The target is a toxin from Bacillota, with the sequence: MPTTEEIEKYLELVRLFIVEDKVDFIKGSDEKYTLGKLGISITDAFEMVKDLDVKNYYRGPSPDHRYPSQQVWEFGIPEIFEDEIPPHRDLYVKLTFRNTRGDLLMMSFHKARDLITYPYK

The starting binder was a nanobody, numbered here sequentially along its chain: QVQLVESGGRLVQTGGSLRLSCAASGDLSKIELMGWFRQAPGKEREFVAAIADFIGFTYYADSVAGRFTISRDNAKNTVALQMNSLKPEDTAIYYCAAGDIRRGRITNVYWGQGTQVTVSS

Backbone model:
Amino acid sequence: MPTTEEIEKYLELVRLFIVEDKVDFIKGSDEKYTLGKLGISITDAFEMVKDLDVKNYYRGPSPDHRYPSQQVWEFGIPEIFEDEIPPHRDLYVKLTFRNTRGDLLMMSFHKARDLITYPYK
Amino acid sequence: QVQLVESGGRLVQTGGSLRLSCAASGDLSKIELMGWFRQAPGKEREFVAAIADFIGFTYYADSVAGRFTISRDNAKNTVALQMNSLKPEDTAIYYCAAGDIRRGRITNVYWGQGTQVTVSS
């Protein structure tokens, strides 16, 4: 499990790539639904990701299944979906830096399917 | 304060190989991203390669992808650039760089003084 300092280093690099517009967003059905439900753009979704902090850390790094040299990191934002029941109220965010593209990919952006735990809350 | 010292630049023949090294010293605790840039006479400084090894991220300019490999030795605080299949177009002064990132912005860039690579026909 990474330290709080390691998570903060990761998040600073995430923020840099967002500020530099070196990002991409997976346009899956759950992600499109989430944007519509929250009434937000892809740009707004990345603004929410810029505000992630150590307390939002859920788990990772874990190897990317398709590109094992790349790592996925998972975060949660609590109580985003007030009309849902637990554990589905939290927003689940999954990120990876892609060596092949030189960018930050938001792989997942949708309501939690399982309980999100926050080790540093 | 961070100091960077490059070494290993020399004259090599087309098709040859060369390994550059960059020794880093000082307060490295906030250095998340390191890399190599190069500048040929009369040209703008251009990106060559970057590494953030704590997250498994490496990225290369298209002109060097597949020929150059960036690596980091955390025990020795060195960053290396392995250059294979060298071409005359690779002739340049090579600079090591390190970025200090805060609030999603590069707040300081530290540069070495450069090491000359010359690739003869």

All structures and binding effects below were computed, and none was measured.

The first mutant, E32T with I101V, was a better predicted binder than the starting design. In CDR1, Glu32 had rested against the target's Lys9, whereas Thr32 met Leu13 on the same helix. In CDR3, Val101 kept isoleucine's contacts with target Glu12 and Leu16. Elsewhere, binder Leu33, Ile55 and Phe57 gained contacts with target Leu13, Trp73 and Arg98, respectively, while binder Tyr59 left target Arg101 and binder Gly104 lost its backbone hydrogen bond to target Glu12. The smaller side chains may have let the nonpolar surfaces settle together, though neither change was tested alone. Both were carried forward into the parent, the running best design.

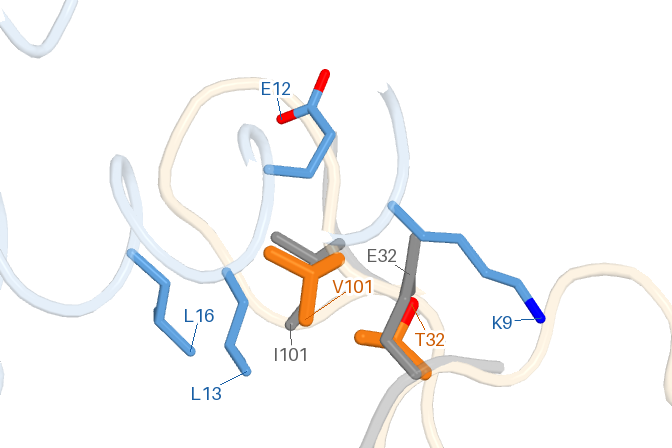
E32T and I101V near target Lys9, Glu12, Leu13 and Leu16, with old side chains in gray, new ones in orange and target residues in blue. In every panel, a dashed line is a polar contact in that particular model; the text goes by what most predictions agree on, which may be fewer bonds.

T58S, in CDR2, was predicted to strengthen binding greatly. Threonine and serine both hydrogen-bonded through their backbone to Asn99 in a target loop, and the new contact lay next door, between binder Tyr59 and target Phe17. Serine lacks threonine's branching methyl group, so it may have let this stretch of CDR2 fit more comfortably. This mutant became the parent.

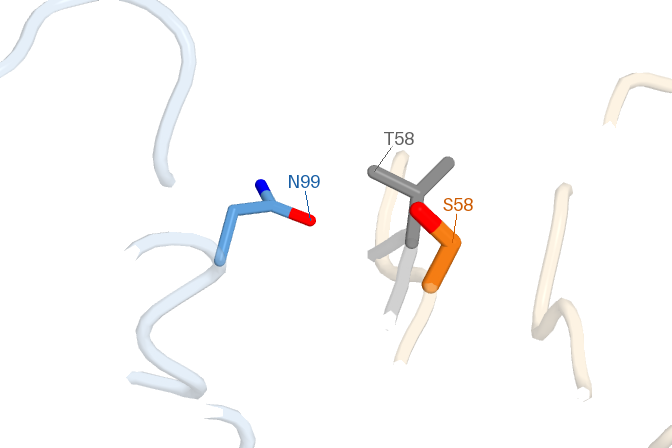
T58S beside target Asn99.

The mutant combining F57T, S58Q and G104N was far inferior by the score. In the parent, binder Phe57 lay against target Phe17, Phe97, Arg98, Asn99 and Gly102, binder Ser58 bonded to Asn99, and Gly104 in CDR3 skimmed the target helix. The mutant could not be placed reliably on the target, so its contacts were unknown. Losing the aromatic ring was a plausible cause, but the other changes could have contributed.

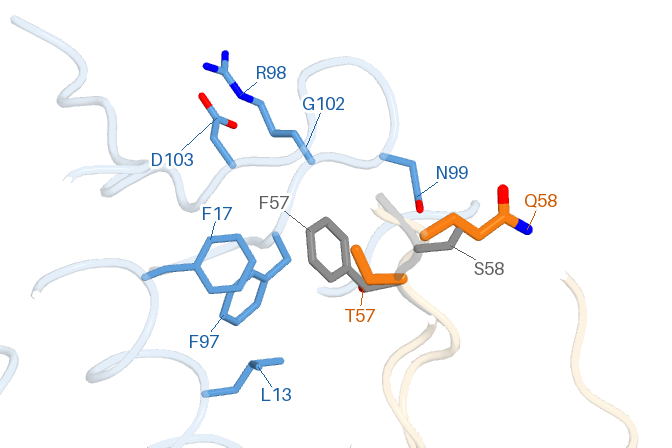
F57T and S58Q, laid onto the parent's pose, near target Phe17, Phe97, Arg98 and Asn99.

For S58T with R105V, the predicted effect was strongly negative. Binder Thr58 kept the backbone bond to target Asn99, and Val105 in CDR3 only grazed target Leu16, as arginine had. These contacts did not explain the drop. However, S58T undid a change that had helped greatly by itself, making threonine the likelier cause.

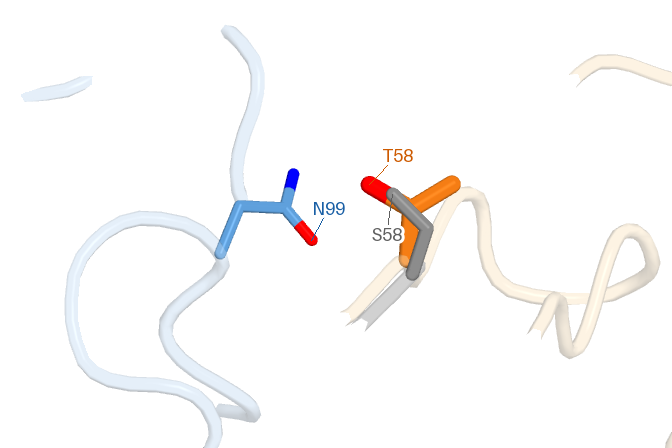
S58T next to target Asn99.

R105K left predicted binding about the same, and the parent was retained. Lysine, like arginine, made only glancing contact with target Leu16. Exchanging one long, positive side chain for another at the edge of the interface apparently mattered little.

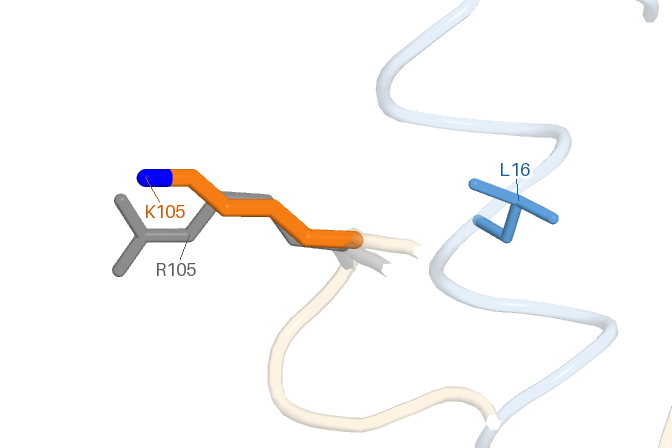
R105K near target Leu16.

A mutant carrying F57I and R102K was expected to be a much weaker binder. Binder Ile57 still reached target Phe17 and Phe97, but no longer Arg98, Asn99 or Gly102. In CDR3, Lys102 brushed target Glu12 much as arginine had, while in CDR1, Ile31 lost its backbone hydrogen bond to target Lys9. The changes were not separated, but the contacts suggested that a branched aliphatic group could not cover the same surface as a flat ring.

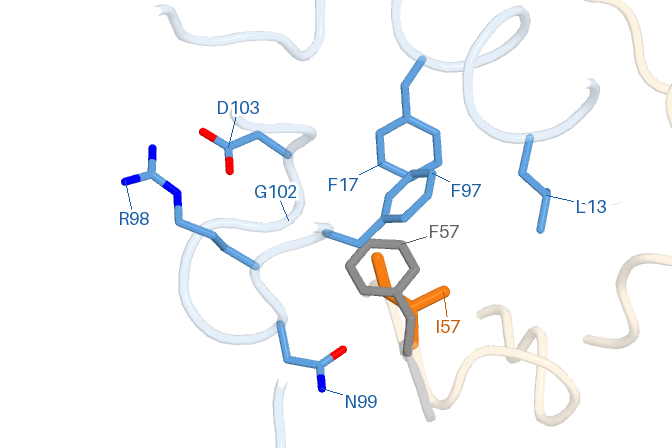
F57I among target Phe17, Phe97, Arg98, Asn99 and Gly102.

Changing CDR2 by F54V and I55H gave a far poorer predicted binder. The parent's Phe54 had leaned on target Lys9 and Tyr10, and its Ile55 had nestled among target Tyr10, Leu13, Trp73 and Phe97. No dependable binding arrangement emerged for the mutant. Valine offered less surface than phenylalanine, and polar histidine probably suited the hydrophobic patch poorly; either could have been responsible.

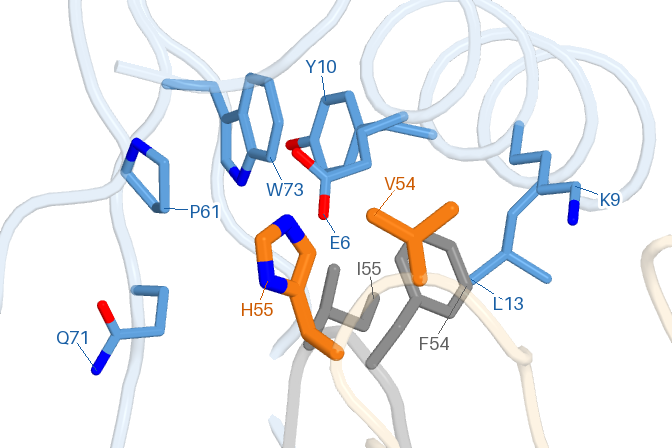
F54V and I55H with target Lys9, Tyr10, Leu13 and Trp73.

S58N together with I106T was predicted to weaken binding. Binder Asn58 preserved the backbone bond to target Asn99. In CDR3, Ile106 had packed against target Leu16, which Thr106 scarcely reached. A smaller, more polar side chain was probably a poorer partner for leucine, although a cost from asparagine could not be excluded.

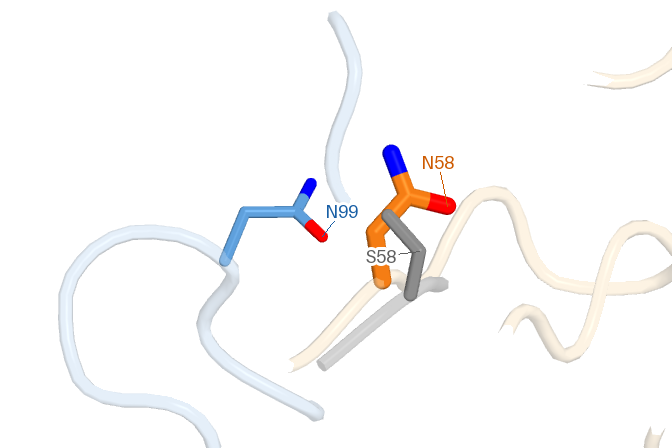
S58N beside target Asn99.

F57W alone had a large negative predicted effect. Tryptophan retained the contacts with target Phe17, Phe97, Asn99 and Gly102, and replaced packing against target Arg98 with a hydrogen bond to that residue's backbone. Meanwhile, binder Tyr59 lost touch with target Phe17. The bulkier ring may have disturbed neighbouring packing by more than a hydrogen bond could repay.

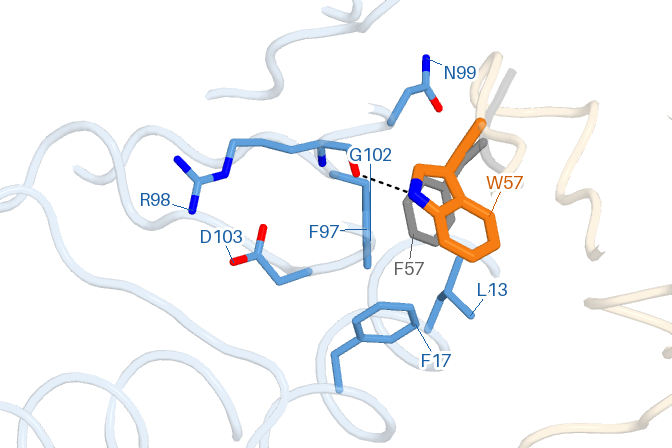
F57W amid target Phe17, Phe97, Arg98, Asn99 and Gly102.

By the score, F57Y was far inferior to the parent. Tyrosine stayed against target Phe17, Phe97 and Asn99 but gave up Arg98 and Gly102. Its added hydroxyl may have been hard to accommodate without shifting the ring. Taken with the other replacements, this suggested a site suited to phenylalanine's particular size, shape and nonpolar character.

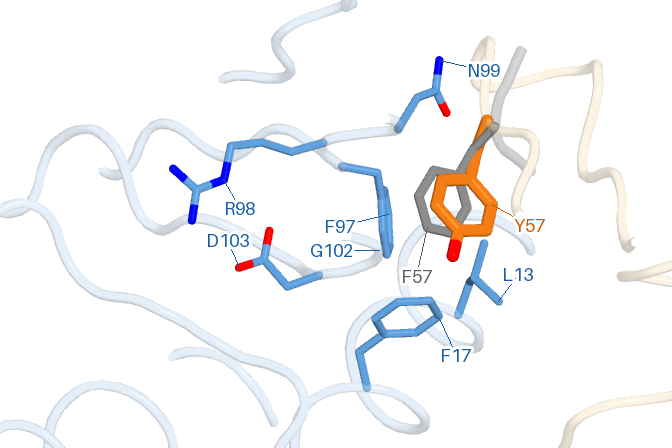
F57Y with target Phe17, Phe97, Arg98, Asn99 and Gly102.

The mutant with G56S, R103G and I106V was expected to be a stronger binder. Each binder position kept its role: Ser56 made a backbone hydrogen bond to target Asn99, Gly103 made one to target Glu12, and Val106 lay against target Leu16. Binder Val101 also gained contact with target Leu13. Backbone bonds can survive a side-chain exchange, and valine, unlike the earlier threonine, kept position 106 nonpolar. CDR3 may have seated more closely, but no single change could be credited. All three passed into the new parent.

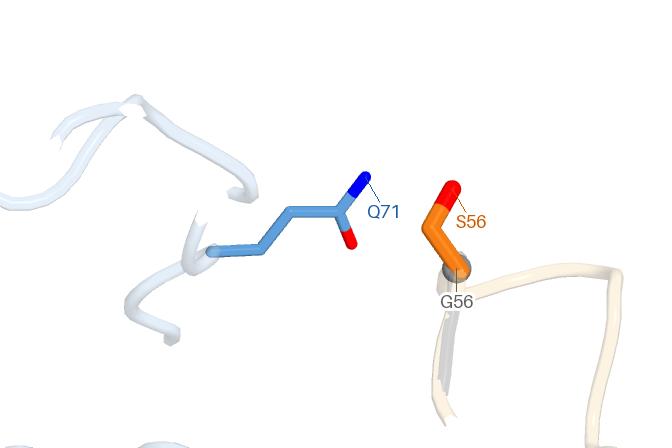
G56S near target Gln71.

Together, F54Y, I55Q and R102K were predicted to weaken binding sharply. Binder Tyr54 left target Lys9 and Tyr10 and merely brushed Glu6, while binder Gln55 held on to Tyr10 alone. In the current parent, Arg102 packed against target Glu12 and formed a salt bridge with it, but Lys102 hardly reached that residue. The backbone bond to target Lys9 moved from binder Ile31 to Ser29, and binder Val101 lost target Leu13. Both the reduced hydrophobic packing and the missing charge pair could have mattered.

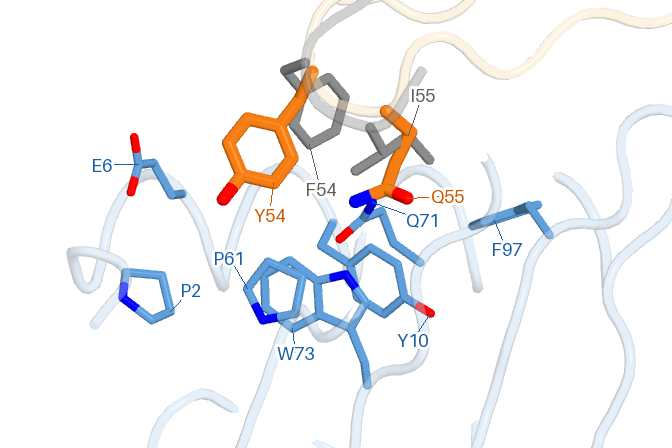
F54Y and I55Q near target Glu6, Tyr10, Trp73 and Phe97.

L33R, in CDR1, produced a much poorer predicted binder. Leucine had sat against target Leu13, whereas arginine lay against Leu16. Binder Ile31 lost its bond to target Lys9, and binder Tyr59 and Val101 parted from target Gly102 and Leu13, respectively. A long, charged side chain on this nonpolar helix face seemed to unsettle all three binding loops.

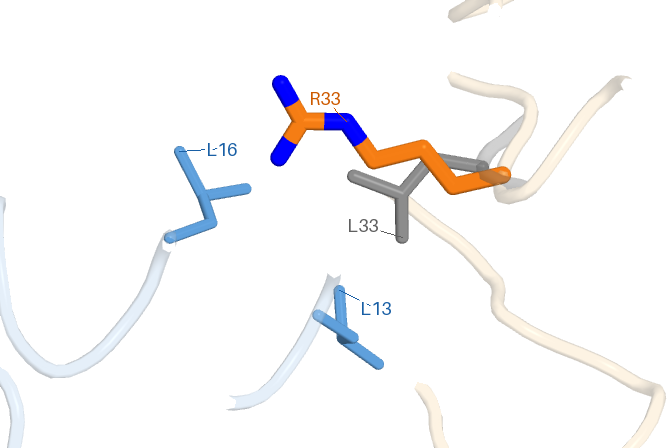
L33R beside target Leu13 and Leu16.

The predicted effect of F54L with I55V was strongly negative. Binder Leu54 kept target Lys9 and Tyr10 and added Glu6. Binder Val55 kept target Tyr10 and Phe97 but fell short of Leu13 and Trp73. Again, binder Ser29 replaced Ile31 in bonding to target Lys9, and binder Val101 lost target Leu13. Both replacements were hydrophobic, so shape and reach probably mattered at one or both positions.

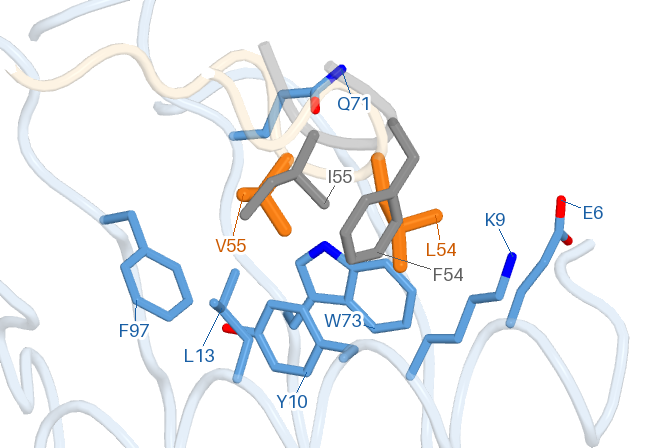
F54L and I55V among target Lys9, Tyr10, Leu13, Trp73 and Phe97.

With V101S, R102I and G104S in CDR3, the nanobody was expected to be a far weaker binder. Its Val101 had covered target Glu12, Leu13 and Leu16, but Ser101 only grazed Glu12. Binder Ile102 could not form the salt bridge and just skimmed Leu16, and binder Ser104 made no consistent contact where glycine had lightly touched the helix. Binder Gly103 also lost its bond to target Glu12, and binder Ile55 left target Trp73. The combined changes probably loosened the loop's hold on the helix.

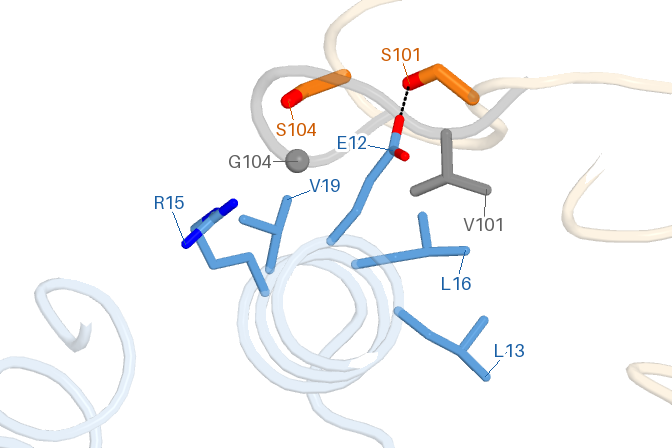
V101S and G104S alongside target Glu12, Leu13, Arg15, Leu16 and Val19.

R102P was inferior to the parent by the score. Proline packed against target Leu16, Phe17 and Lys22 instead of pairing with Glu12, and binder Val101 lost target Leu13. The new packing apparently did not make up for the salt bridge, although proline's constraint on the backbone may also have played a part.

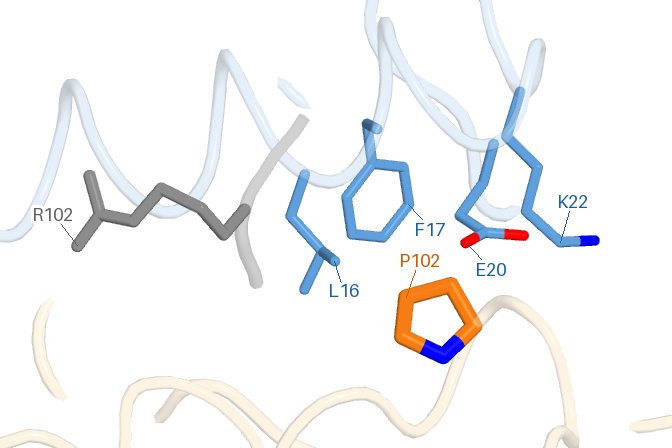
R102P, with the parent laid onto the mutant's pose, near target Leu16, Phe17, Glu20 and Lys22.

The best design overall carried E32T, G56S, T58S, I101V, R103G and I106V. It was a far better predicted binder than the start, and its interface was modelled with confidence.

Its sequence was: QVQLVESGGRLVQTGGSLRLSCAASGDLSKITLMGWFRQAPGKEREFVAAIADFISFSYYADSVAGRFTISRDNAKNTVALQMNSLKPEDTAIYYCAAGDVRGGRVTNVYWGQGTQVTVSS

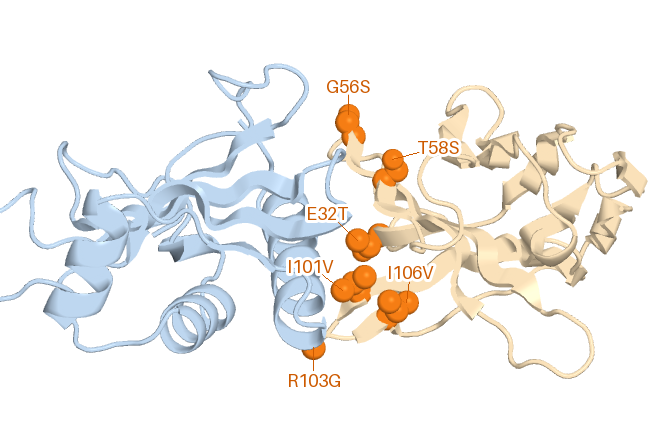
The whole final complex, with the target in pale blue, the binder in pale orange and side chains that differ from the start as orange spheres.

Against this target, the predictions favored a closely fitted hydrophobic CDR2: Phe54 on target Lys9 and Tyr10, Ile55 among target Tyr10, Leu13, Trp73 and Phe97, and Phe57 spanning target Phe17, Phe97 and the neighbouring loop, supported by binder Tyr59. Along the target helix, they favored nonpolar binder residues, Leu33, Val101 and Val106, over Leu13 and Leu16, with binder Arg102 supplying a positive partner for target Glu12. Binder Thr32 finished against target Lys9, which also bonded to the backbone of binder Ile31.

Small residues suited the other backbone hydrogen bonds, from binder Ser56 and Ser58 to target Asn99 and from binder Gly103 to target Glu12, though only serine's advantage over threonine at 58 was isolated. In the binder, the predictions argued against enlarging Phe57, putting arginine at 33 or putting proline at 102. Less certainly, because those changes came in groups, they also disfavored trimming the side chains at 54, 55 and 57, or placing polar ones at 55, 101 and 106.